The target is transcription elongation factor GreAB, or possibly one domain of it. Its site spans a set of strands and their neighboring loops, and is approached by a helical minibinder of 93 residues. All structures and binding effects described here are computed, and none is measured.

Target sequence: MTDRLKQDVDRLIDTDFQDVAALSAQLQTQFGPRQSQEAMVVRVGQGGALAGAALQRIELRSTQDAPSHATLVLDFSAPGPALEDVPWPDALLYPPRPDAAGSSAYWSLQRGQVTVILGLTKDQANLSFITISKQ

Starting binder: HLLSGYISREELFKIIFRLFYELVLKNAPPDMILNVPVSELSDAVRKFLDENFDELYELVRKSKNIEEFEEKIMELLKDAVYDFIDYIREELR

Backbone model:
Amino acid sequence: MTDRLKQDVDRLIDTDFQDVAALSAQLQTQFGPRQSQEAMVVRVGQGGALAGAALQRIELRSTQDAPSHATLVLDFSAPGPALEDVPWPDALLYPPRPDAAGSSAYWSLQRGQVTVILGLTKDQANLSFITISKQ
Amino acid sequence: HLLSGYISREELFKIIFRLFYELVLKNAPPDMILNVPVSELSDAVRKFLDENFDELYELVRKSKNIEEFEEKIMELLKDAVYDFIDYIREELR
């Protein structure tokens, strides 16, 4: 389970986010057209899965000024994959913020100019979302 | 190009929006930022431009390239980003 998550996320880390076809294949999704909202550019994926778990939201976000600096947003359908042990030993756990309602714990991983966030459910037993941001 | 003369407000907005957004991604809790509407981001960037336009324009003139411009505005931009994060935190309470 965690090996599959690591493998799939590591492959996304190594994928050029301007290669929409490669992302579509890896996420088992079909991205819609580019939609501009002010200086933000978004593509929305239809359907999809990662690490054997269904995704309810897939977005590829960038700015008009830097299309190569993109963020992939992946929200899991409930429940997301169970995560007892994060598969990257250098990932850092951040607790929920006590002064923010609805705050959740997350793991953060840095790979060069790539940041991966693994958001947890409130009971911290499952993944709720993943973001991968490339600069 | 940025430094050889005139930059339009629209061109400056796009550059500042990118830098602002990247700083928000780096500094905000991830669960908070993922659900912030684009309109809130653009409104904050417009406010920053309105409040600092003369200073920003002078820094464009004085900068050799975009990297130098980014370095010169970084502290001012970080202050605006932290204000934005505080604002959104209050909106989400």

Initially, binder helix 1 lies against target A39, M40 and T63, helix 2 against target V73, Y106, I117 and F129, and helix 3 against target Q37, E38 and M40. Replacements always refer to the binder.

## Mutant 1

D31->E + I33->V + L34->I, all in helix 2, ranks better than the starting design. E31 keeps the hydrogen bond to the backbone of target S104 but loses the one to its side chain. V33 gains a backbone hydrogen bond to target R61. I34, like leucine, covers target V73 and F129 and bonds through its backbone to target R57 and R61. No single replacement can be credited, and all three enter the running best.

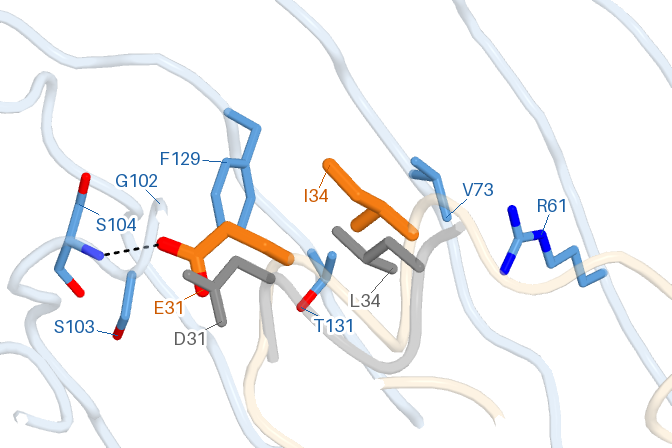
L34->I and D31->E near target R61, V73, S104 and F129, with old side chains gray, new ones orange and target residues blue. Each close-up shows one of several predicted models, with close polar atoms joined by dashes; the discussion ignores those that don't recur across predictions.

## Mutant 2

L25->V + P30->F + I34->V is predicted to weaken binding greatly. The shorter V34 no longer reaches target F129, which may loosen the hydrophobic packing of helix 2. F30 meets target Y106, I117 and F129 as proline does, though its bulk may fit less well. Position 25, in helix 1, stays peripheral.

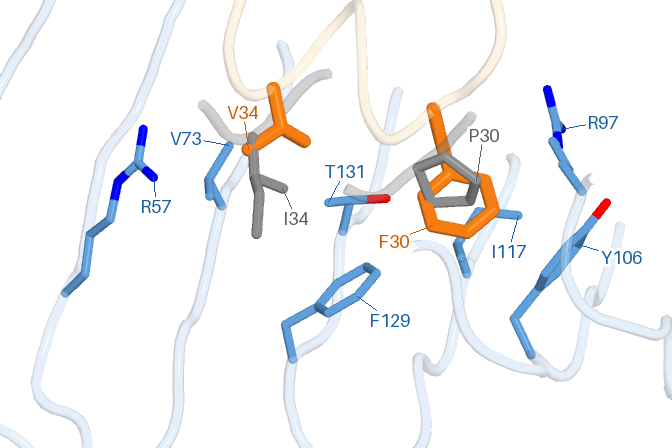
I34->V and P30->F with target V73, Y106, I117 and F129.

## Mutant 3

Y21->K + R46->T comes out far behind in the prediction, with no reliable bound arrangement. In the running best, Y21 in helix 1 rests on target M40, and R46 in helix 3 forms a salt bridge with target E38. Losing either the ring or the charge pair could be responsible.

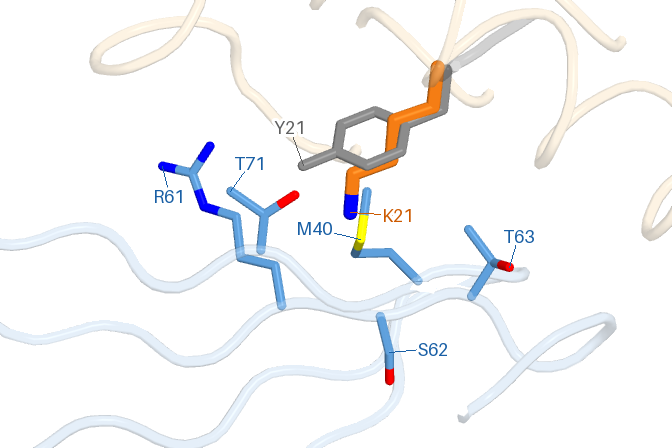
Y21->K, laid onto the earlier design's pose, near target M40, R61 and T63.

## Mutant 4

With E22->K + P30->R, the modelled interaction gets much weaker, and the binder's placement becomes uncertain. E22 in helix 1 otherwise hydrogen-bonds to target H69. Its charge is reversed, while arginine brings a long, charged side chain to the hydrophobic patch of target Y106, I117 and F129, plausibly a poor match.

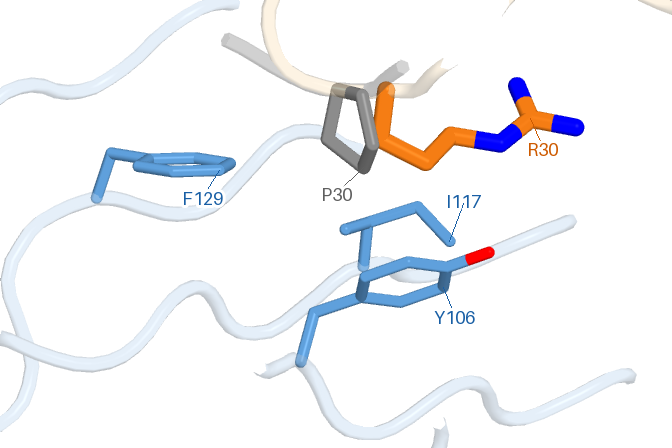
P30->R beside target Y106, I117 and F129.

## Mutant 5

Y21->D + V33->T ranks worse. T33 preserves the backbone hydrogen bond to target R61, whereas the short, charged D21 only grazes target M40. Lost cover of this methionine is the likelier cause.

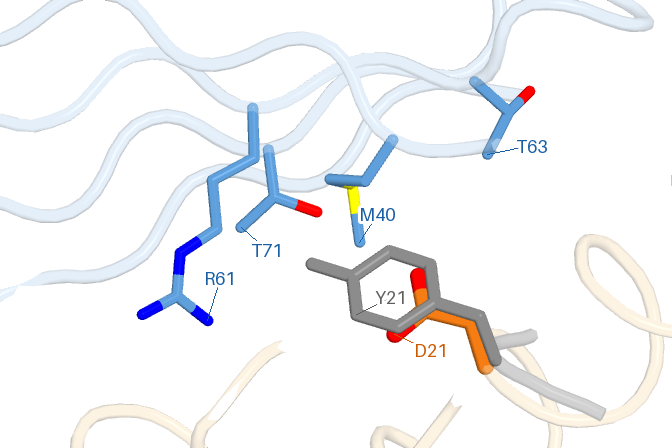
Y21->D with target M40, R61, T63 and T71.

## Mutant 6

K14->Y + P30->Y is expected to hurt severely, and no dependable complex emerges. It removes the helix 1 lysine that hydrogen-bonds to target Q64 and again puts a large ring where compact proline sits against target Y106, I117 and F129.

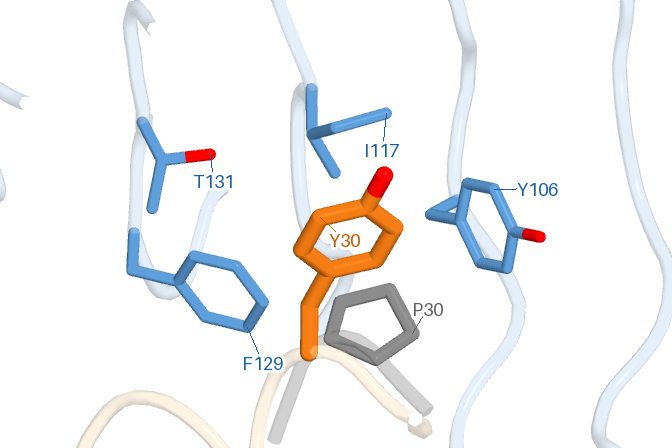
P30->Y among target Y106, I117, F129 and T131.

## Mutant 7

I15->V + P29->D + I88->L leaves the ranking essentially unchanged. In the loop before helix 2, D29 trades proline's packing against target R97 for a salt bridge, with no evident net gain. Position 15 in helix 1 only brushes target D65, and position 88 in helix 4 has no persistent contact. The running best is retained.

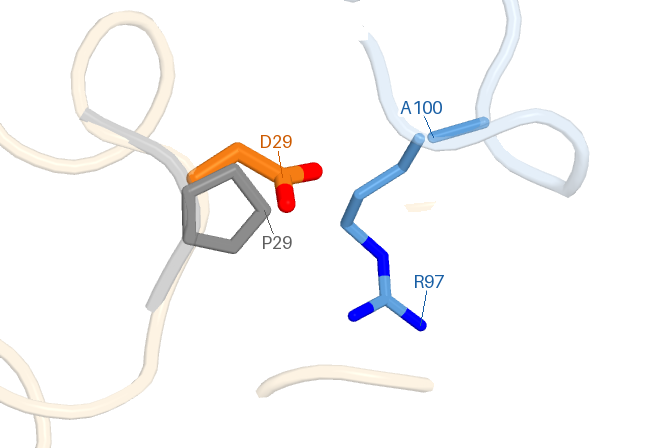
P29->D beside target R97 and A100.

## Mutant 8

K14->V + R18->Q + Y21->F, all in helix 1, ranks far worse and cannot be placed reliably. Valine cannot supply K14's side-chain hydrogen bond, and neutral glutamine cannot reproduce R18's salt bridge with target D65. F21 keeps a ring of the kind that covers target M40, so the polar losses may matter more.

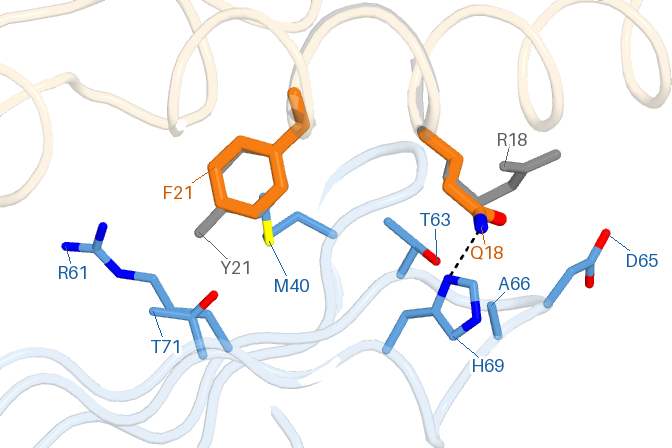
R18->Q and Y21->F near target M40, T63, D65 and A66.

## Mutant 9

For Y21->I + I34->W + R93->F, predicted binding is much weaker and the docking is unresolved. Tryptophan may be too large for the place I34 fills against target V73 and F129, and the ring over target M40 is also gone. R93, in the binder's tail, has only a glancing contact with target A101 to lose.

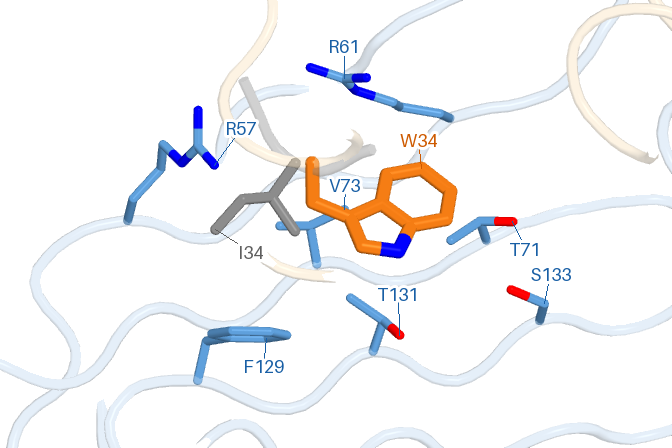
I34->W with target R57, R61, V73 and F129.

## Mutant 10

L25->Y + E31->T + I34->F falls far behind in the prediction, without a trustworthy binding mode. Another aromatic at position 34 may crowd target V73 and F129. Threonine also lacks the carboxylate that E31 offers the backbone of target S104, and tyrosine adds bulk at the edge of the interface, near target T71.

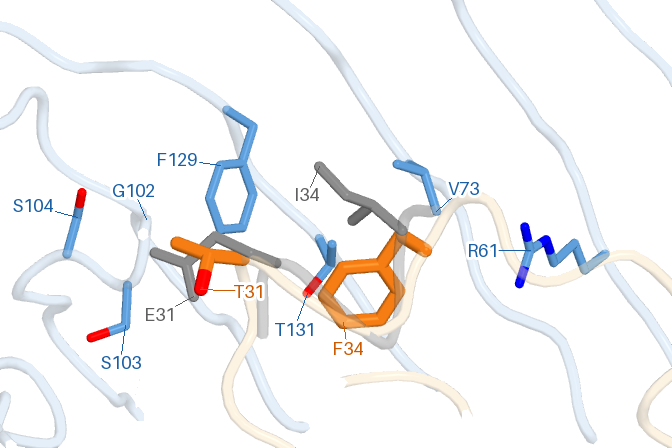
I34->F and E31->T near target V73, S104 and F129.

## Mutant 11

V38->D + S42->G, both in helix 3, is predicted to strengthen binding. D38 keeps valine's contacts with target Q37 and M40 and adds a salt bridge to target R61. G42 largely gives up serine's contact with target E38. Elsewhere, binder F17 gains packing with target E38 and binder Y21 with target T63, while binder K14 leaves target Q64. Both replacements join the running best.

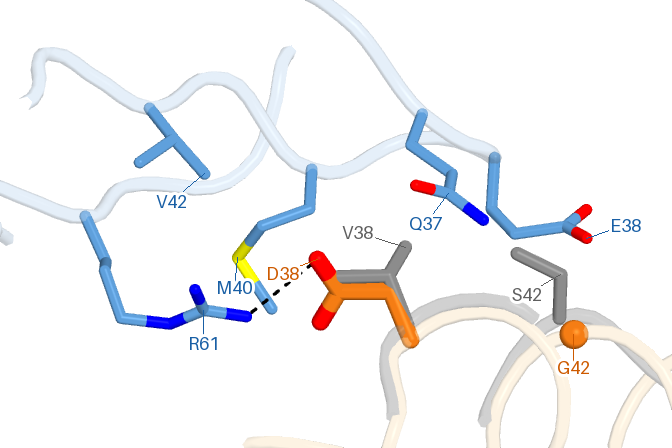
V38->D and S42->G with target Q37, E38, M40 and R61.

## Mutant 12

E11->R + D38->V + R89->E comes out about level in the prediction. V38 exchanges the salt bridge with target R61 for packing on target E38. In helix 4, R89 pairs with target D99 but lies near the like-charged target R97, whereas E89 pairs with R97, so the trade may be even. Position 11 in helix 1 stays clear of the target.

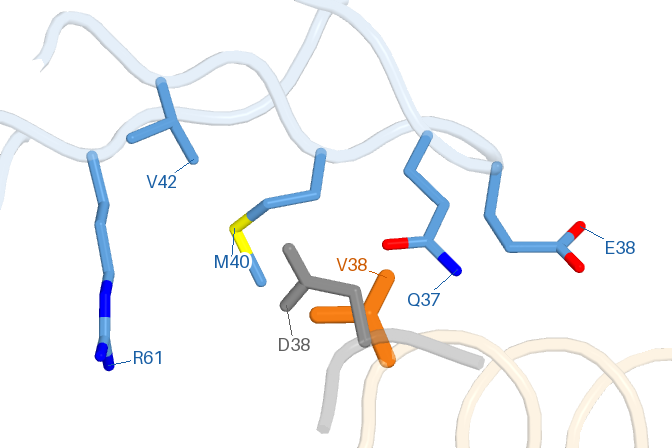
D38->V near target Q37, E38, M40 and R61.

## Mutant 13

N27->Y + R89->E ranks about the same as the running best. Either residue at position 27, in helix 1, only skims target R97. Here E89 forms no salt bridge and sits near the like-charged target D99, which suggests that charge pairing at this edge counts for little.

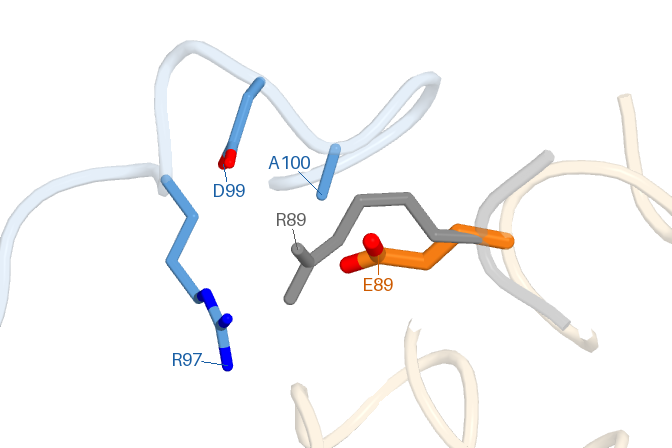
R89->E beside target R97, D99 and A100.

## Mutant 14

The modelled interaction gets weaker with F13->R + L41->I. R13 in helix 1 gains a salt bridge to target E38, which phenylalanine scarcely reaches, but position 41 in helix 3 loses its light contact with target M40. Binder Y21 also comes off target T63, and binder D38 off target Q37. The lost packing may outweigh the new charge pair.

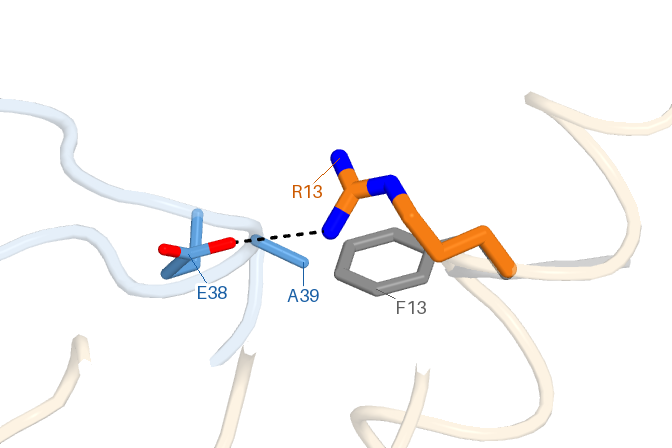
F13->R with target E38 and A39.

## Mutant 15

P30->A + D38->V + L41->D ranks far worse. A30 still meets target Y106 and F129 but falls short of I117. D41 loses touch with target M40, and binder F17 and Y21 both leave target T63. V38 again gives up the salt bridge, but is tolerated in mutant 12, so positions 30 and 41 are the likelier causes.

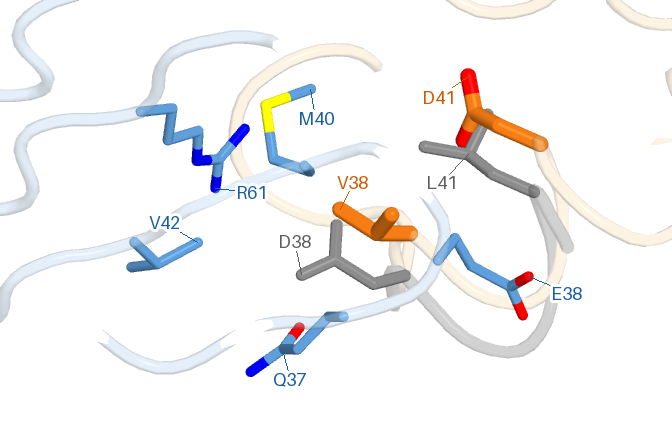
D38->V and L41->D near target Q37, E38, M40 and R61.

## Mutant 16

D38->V + R89->E has no appreciable effect on predicted binding. V38 lies against target Q37, E38 and M40, and E89 pairs with target R97. The salt bridge from binder D38 to target R61 thus appears dispensable in this combination. G42 may contribute to the gain in mutant 11, although it is never tested alone.

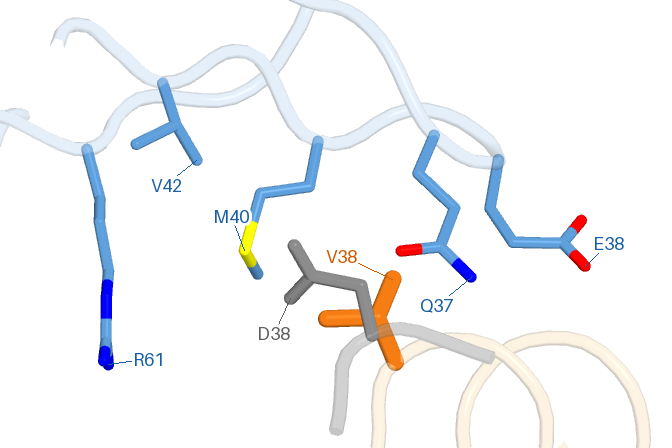
D38->V with target Q37, E38, M40, V42 and R61.

## What the predictions favor

The best design overall is mutant 11, which carries D31->E + I33->V + L34->I + V38->D + S42->G. It ranks far better than the start, and its interface is predicted with confidence.

Final binder: HLLSGYISREELFKIIFRLFYELVLKNAPPEMVINVPDSELGDAVRKFLDENFDELYELVRKSKNIEEFEEKIMELLKDAVYDFIDYIREELR

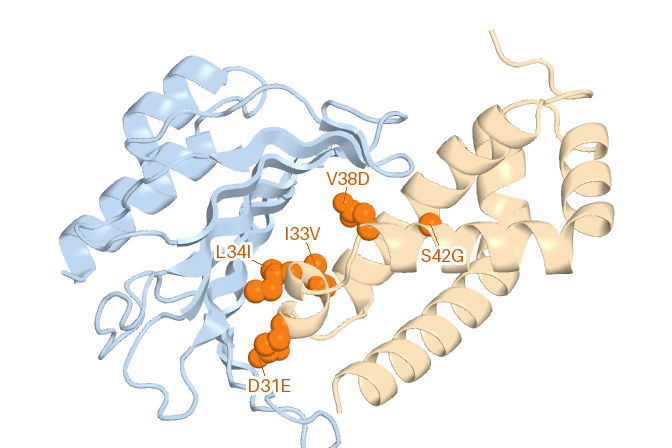
The final complex, with the target pale blue, the binder pale orange and side chains that differ from the start as orange spheres.

Every mutant combines replacements, so preferences at single positions are inferences. The predictions favor a closely fitted helix 2, with P30 against target Y106, I117 and F129, and a medium-sized aliphatic residue, I34 in the best design, against target V73 and F129. Every mutant that replaces P30, or puts valine or an aromatic at position 34, ranks far worse. An acidic residue at position 31 supplies the hydrogen bond to the backbone of target S104.

In helix 1, the favored arrangement keeps the rings of F17 and Y21 over target M40 and T63, with R18 paired to target D65 and E22 bonded to target H69. All mutants replacing Y21 fall behind, even the one with phenylalanine. In helix 3, it keeps L41, the small G42, and R46 opposite target E38, while position 38 appears to accept aspartate or valine.

Binder positions 29 and 89 tolerate changes of charge, and an added salt bridge is no assurance of a better prediction. The changes to avoid are those that crowd the hydrophobic patches, leave them uncovered or bring charge into them.